The target was a DUF4189 domain-containing protein from Mycobacteriaceae.

Target sequence: MSIKRLATQVAGGMGMAAAMAAFTVVPAHAEDTWVAIYYSRTSTVGNTAYGYANNVPTREAAEAAANDKCVYNGGTECKMAAVRKNGCAALAVLWSSNGRWHGGTGATIEEAEQDALAQNNGGSIFIEKCST

Starting minibinder sequence: SIKGLSENQKKAMMMIMMMRKMIEELEKKPEKDFQKIHILKQLLEVIENALRKRGKVDEDLLKQVKQFMKEIKEKQ

All structures and changes in binding described here were predicted computationally rather than measured in the laboratory.

## Mutant 1: A50Q/F68W

With A50Q/F68W, binding to the target was predicted to improve. In binder helix 2, A50 had made no stable contact, whereas the longer, polar glutamine hydrogen-bonded to target S124. In helix 3, W68 covered target V45 and G46 as phenylalanine had, but with a larger ring. The pose also shifted, so neither mutation could be credited alone. Both were carried forward in the parent sequence.

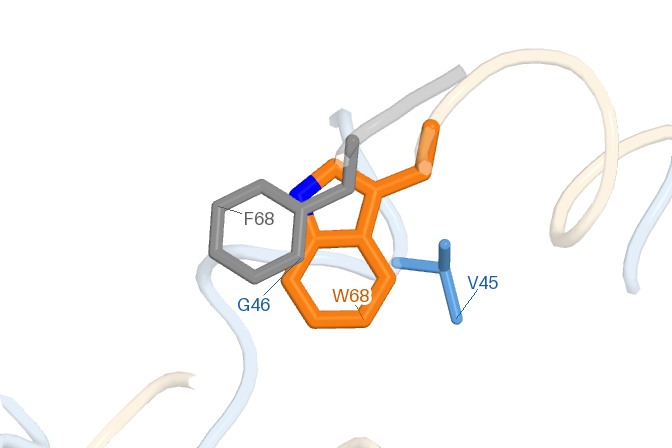
F68W beside target V45 and G46, with the old side chain in gray, the new one in orange and target residues in blue. Each close-up shows one of several predicted models, with close polar atoms joined by dashes; the text counts only contacts that most of the models share.

## Mutant 2: D60E/L61I

D60E/L61I was flagged as probably binding far more loosely than the parent sequence. In binder helix 3, D60 had rested against target W95 and S96, and L61 against W95. Although both mutations were conservative, the mutant could not be placed reliably on the target, suggesting that side-chain shape mattered near this tryptophan.

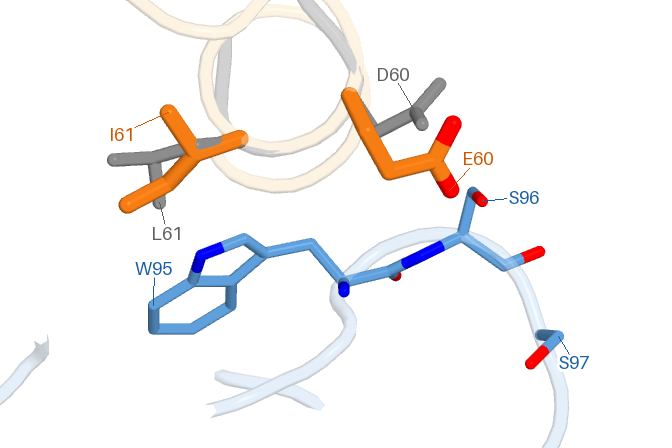
D60E/L61I superimposed on the earlier pose, with target W95, S96 and S97.

## Mutant 3: Q35K

Q35K appeared to leave predicted affinity higher. Q35, in binder helix 2, had packed against target N73, while the lysine only grazed that residue and target G46, N47, T48 and G74. These faint contacts did not explain the gain. The mutation joined the parent sequence.

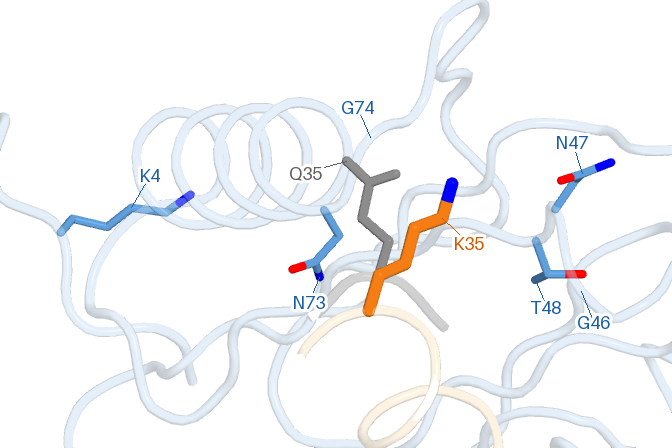
Q35K with target G46, N47, T48, N73 and G74.

## Mutant 4: D58A/L61K

For D58A/L61K, the modelled interface bound far worse, and no dependable pose emerged. Alanine could not reproduce the hydrogen bond from binder loop residue D58 to target S124, and lysine put a charge where L61 had offered target W95 a hydrophobic surface. Either change could have been responsible.

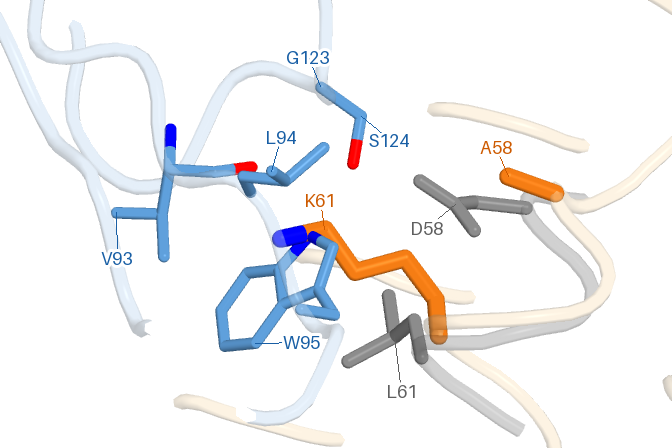
D58A/L61K superimposed on the earlier pose, near target W95, G123 and S124.

## Mutant 5: H38K

The binder with H38K was expected to bind less avidly than the parent sequence. H38, in binder helix 2, had hydrogen-bonded to and packed against target Y50. Lysine lay against target Y72 instead, and binder Q64 lost its hydrogen bond to the target W95 backbone. A flexible, charged chain seemed a poor substitute for a compact polar ring among these tyrosines.

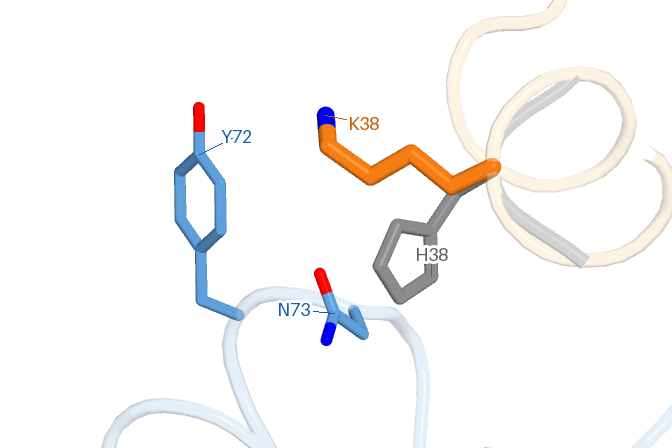
H38K with target Y72 and N73, the old binder superimposed on the new pose.

## Mutant 6: K35H/V65Y

With K35H/V65Y, binding was predicted to be much poorer. Both binder positions gained firmer contacts: H35 met target A49, Y50 and N73, and Y65, in helix 3, packed against target V45, which valine had only brushed. However, the pose shifted, and binder Q42 lost its hydrogen bonds to target Y50 and the F126 backbone. The rings may have gained local contact at the expense of the overall fit.

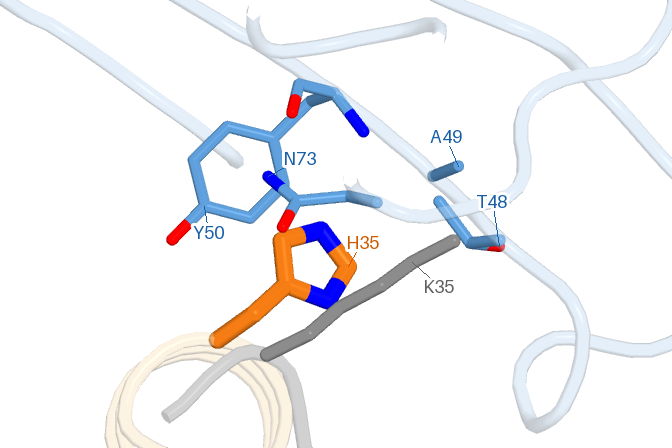
K35H with target T48, A49, Y50 and N73, the old binder superimposed on the new pose.

## Mutant 7: H38K/Q42S

H38K/Q42S registered as a much looser binder in the prediction. Binder K38 packed against target Y50 without histidine's hydrogen bond. One helical turn away, S42 kept a hydrogen bond to target Y50 and contact with F126, but lacked glutamine's packing against Y50 and I127. Binder K53 also lost its salt bridge to target E128. The decline exceeded that of H38K alone, suggesting that serine was too short for this site.

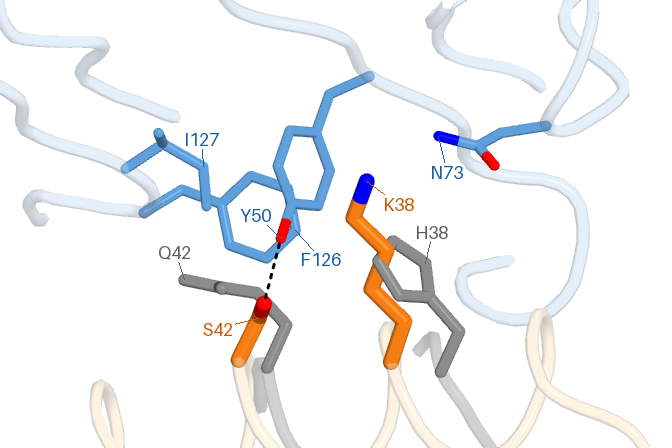
H38K/Q42S with target Y50, N73, F126 and I127.

## Mutant 8: K35Q/H38K

It seemed that K35Q/H38K lowered computed affinity. The restored binder Q35 only skimmed target G74, K38 again moved from target Y50 to Y72, and binder Q42 lost its hydrogen bonds to target Y50 and F126. The result agreed with the single mutants, which had favored lysine at 35 and histidine at 38.

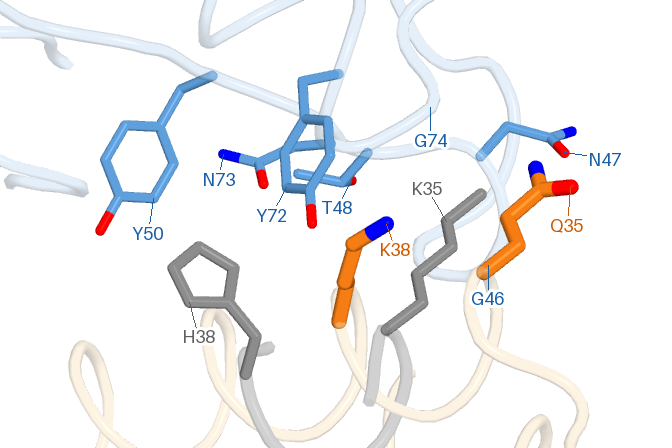
K35Q/H38K near target Y50, Y72, N73 and G74.

## Mutant 9: I39L/R54E

For I39L/R54E, the interface was predicted to bind about as well as before. In binder helix 2, I39 had packed against target T48 and Y50, and the similarly hydrophobic leucine met G46 and T48. Neither arginine nor glutamate at binder position 54 made a lasting contact, which may explain why the charge reversal was tolerated. Neither mutation was kept.

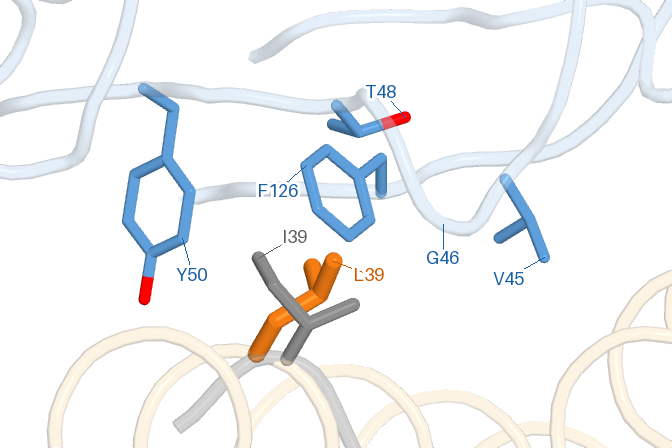
I39L near target G46, T48 and Y50.

## Mutant 10: H38K/W68F

The H38K/W68F binder was expected to hold the target less tightly than the parent sequence. Binder K38 once more exchanged target Y50 for Y72, while F68 covered target V45 and G46 as tryptophan had. Because H38K was unfavorable by itself, the loss could not be assigned to the smaller ring at 68.

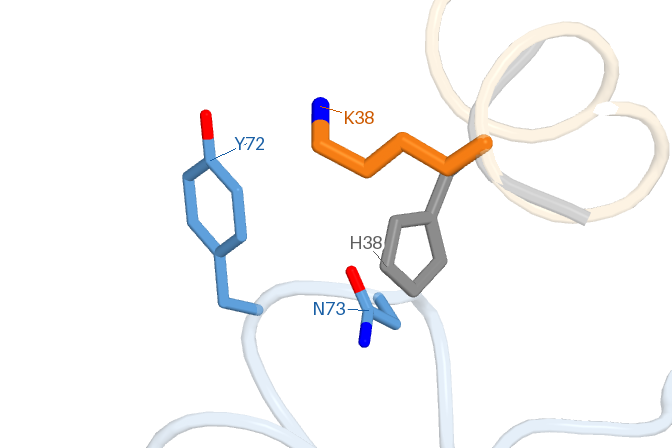
H38K beside target Y72 and N73, with the old binder overlaid on the new pose.

## Mutant 11: D58G

With D58G alone, predicted binding was far poorer, and the binder had no reliable placement. Glycine removed the side chain that had packed against and hydrogen-bonded to target S124. It may also have loosened the loop joining binder helices 2 and 3, since aspartate often stabilizes the backbone at the start of a helix.

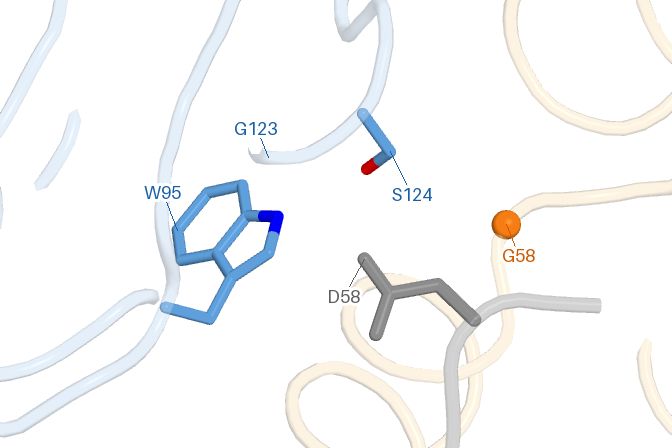
D58G with target W95, G123 and S124.

## Mutant 12: Q42W/V65F

Q42W/V65F was flagged as likely to bind far more weakly than the parent sequence, and yielded no trustworthy pose. Binder Q42 had fitted among target Y50, F126 and I127, with an amide able both to donate and to accept hydrogen bonds. Tryptophan may have been too bulky there, although enlarging binder V65 beside target V45 could also have contributed.

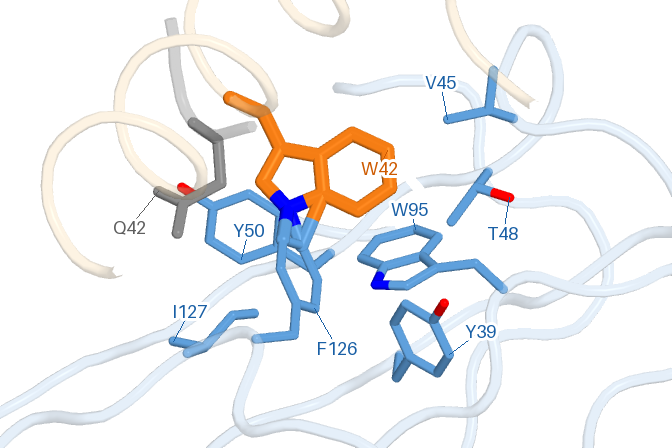
Q42W among target T48, Y50, W95, F126 and I127.

## Mutant 13: I39M/D60L

I39M/D60L appeared to leave predicted affinity roughly where it was, and was not retained. Binder M39 reached target F126 instead of T48 and Y50, while binder L60 lay against target W95 and added S96. Binder D58 lost its contacts with target S124 at no evident net cost, hinting that its value lay partly in shaping the loop.

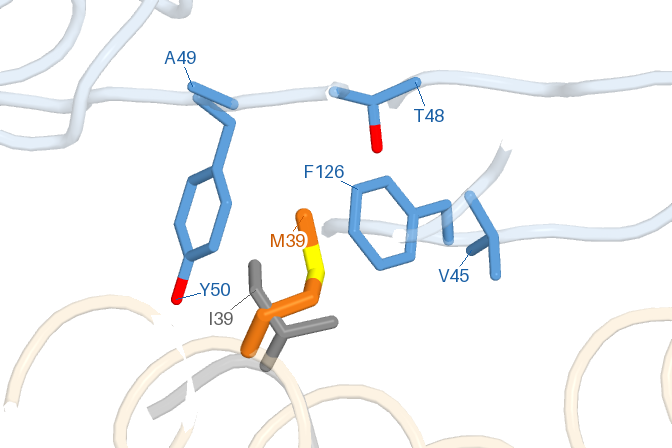
I39M near target T48, Y50 and F126.

## Mutant 14: D58Y/Q64M

For D58Y/Q64M, the computed interface bound much worse. Binder Y58 packed against target S124 and I125 without aspartate's hydrogen bond. In binder helix 3, M64 still touched target W95 but lost glutamine's hydrogen bond to its backbone and the contact with target V45. The pose shifted too. Losing D58 was a plausible cause, though the mutations were not separated.

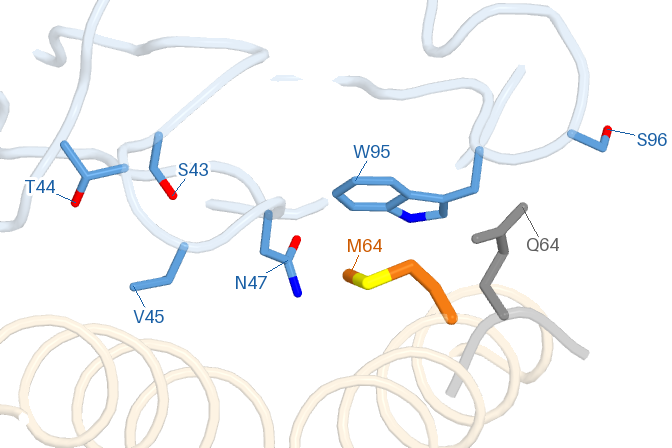
Q64M near target V45, W95 and S96.

## Mutant 15: R54Y/Q64Y

The binder with R54Y/Q64Y was expected to bind far more avidly than the parent sequence. Binder Y54 hydrogen-bonded to target E113, where arginine had lacked a stable partner. Binder Y64 kept the packing against target V45 and W95, added T48, and hydrogen-bonded to the backbone of G46 instead of W95. A ring tipped with a hydroxyl plausibly suited this mix of nonpolar surface and exposed backbone. Meanwhile, binder H38 moved toward target Y72, and binder Q42 gave up its hydrogen bonds to the target Y50 side chain and F126 backbone, so these were apparently dispensable. Both mutations entered the parent sequence.

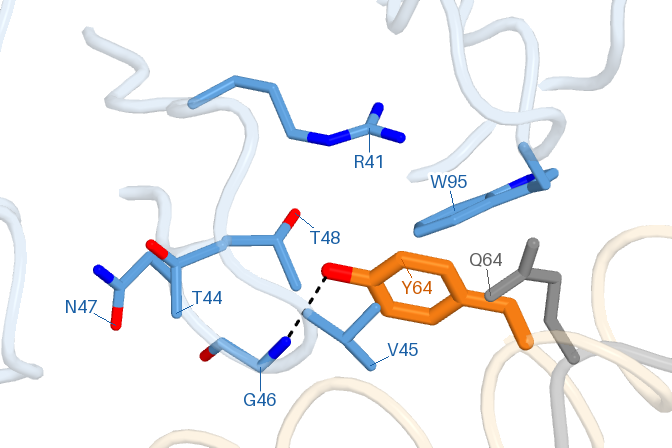
Q64Y among target V45, G46, T48 and W95.

## Mutant 16: Y54H

With Y54H, binding was predicted to be comparable to that of the new parent sequence. Histidine lost the hydrogen bond to target E113 and found no other steady partner. That bond therefore seemed to add little, pointing indirectly to Q64Y as the main source of the preceding gain. Y54 was retained.

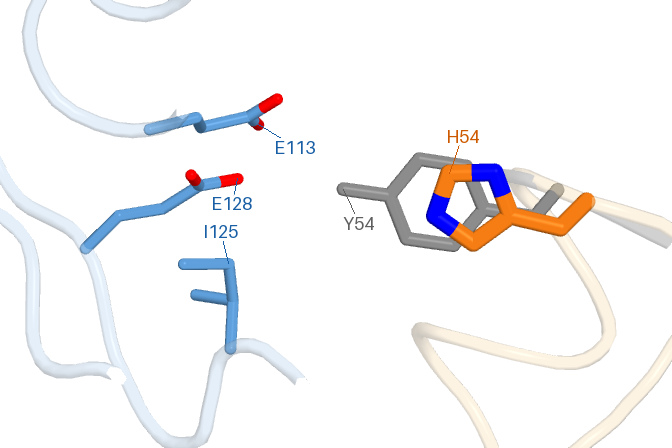
Y54H with target E113, I125 and E128.

## The resulting design

The best design was mutant 15, which carried Q35K/A50Q/R54Y/Q64Y/F68W and was predicted to bind far better than the starting minibinder, with a confidently modelled interface.

Final sequence: SIKGLSENQKKAMMMIMMMRKMIEELEKKPEKDFKKIHILKQLLEVIENQLRKYGKVDEDLLKYVKQWMKEIKEKQ

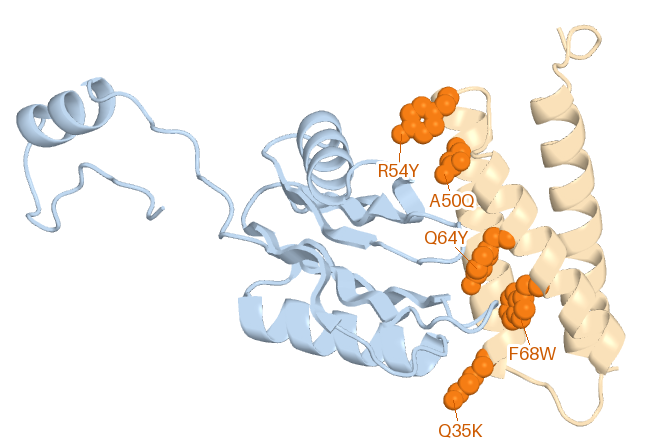
The final complex, with the target in pale blue, the binder in pale orange and side chains that differ from the start as orange spheres.

The predictions favored a binder whose helix 3 presented aromatic and hydrophobic side chains to target V45, G46, T48 and W95: tyrosine at 64, leucine at 61 and a ring at 68, tryptophan in the best design. Along binder helix 2, they favored histidine at 38 and glutamine at 42 for hydrogen bonding around target Y50, Y72 and N73, and lysine over glutamine at 35. Hydrophobic binder residues at 39, 43 and 46 covered target T48, W95 and F126. Binder Q50 hydrogen-bonded to target S124, and binder K53 formed salt bridges with target E113 and E128. Aspartate was preferred at binder loop position 58, whereas positions 39, 54 and 60 tolerated some variation.

The predictions argued against replacing binder D58, placing lysine at 38 or shortening Q42 to serine. They also disfavored changes to L61, tryptophan at 42 and aromatic residues at 65, although these were tested only alongside other mutations.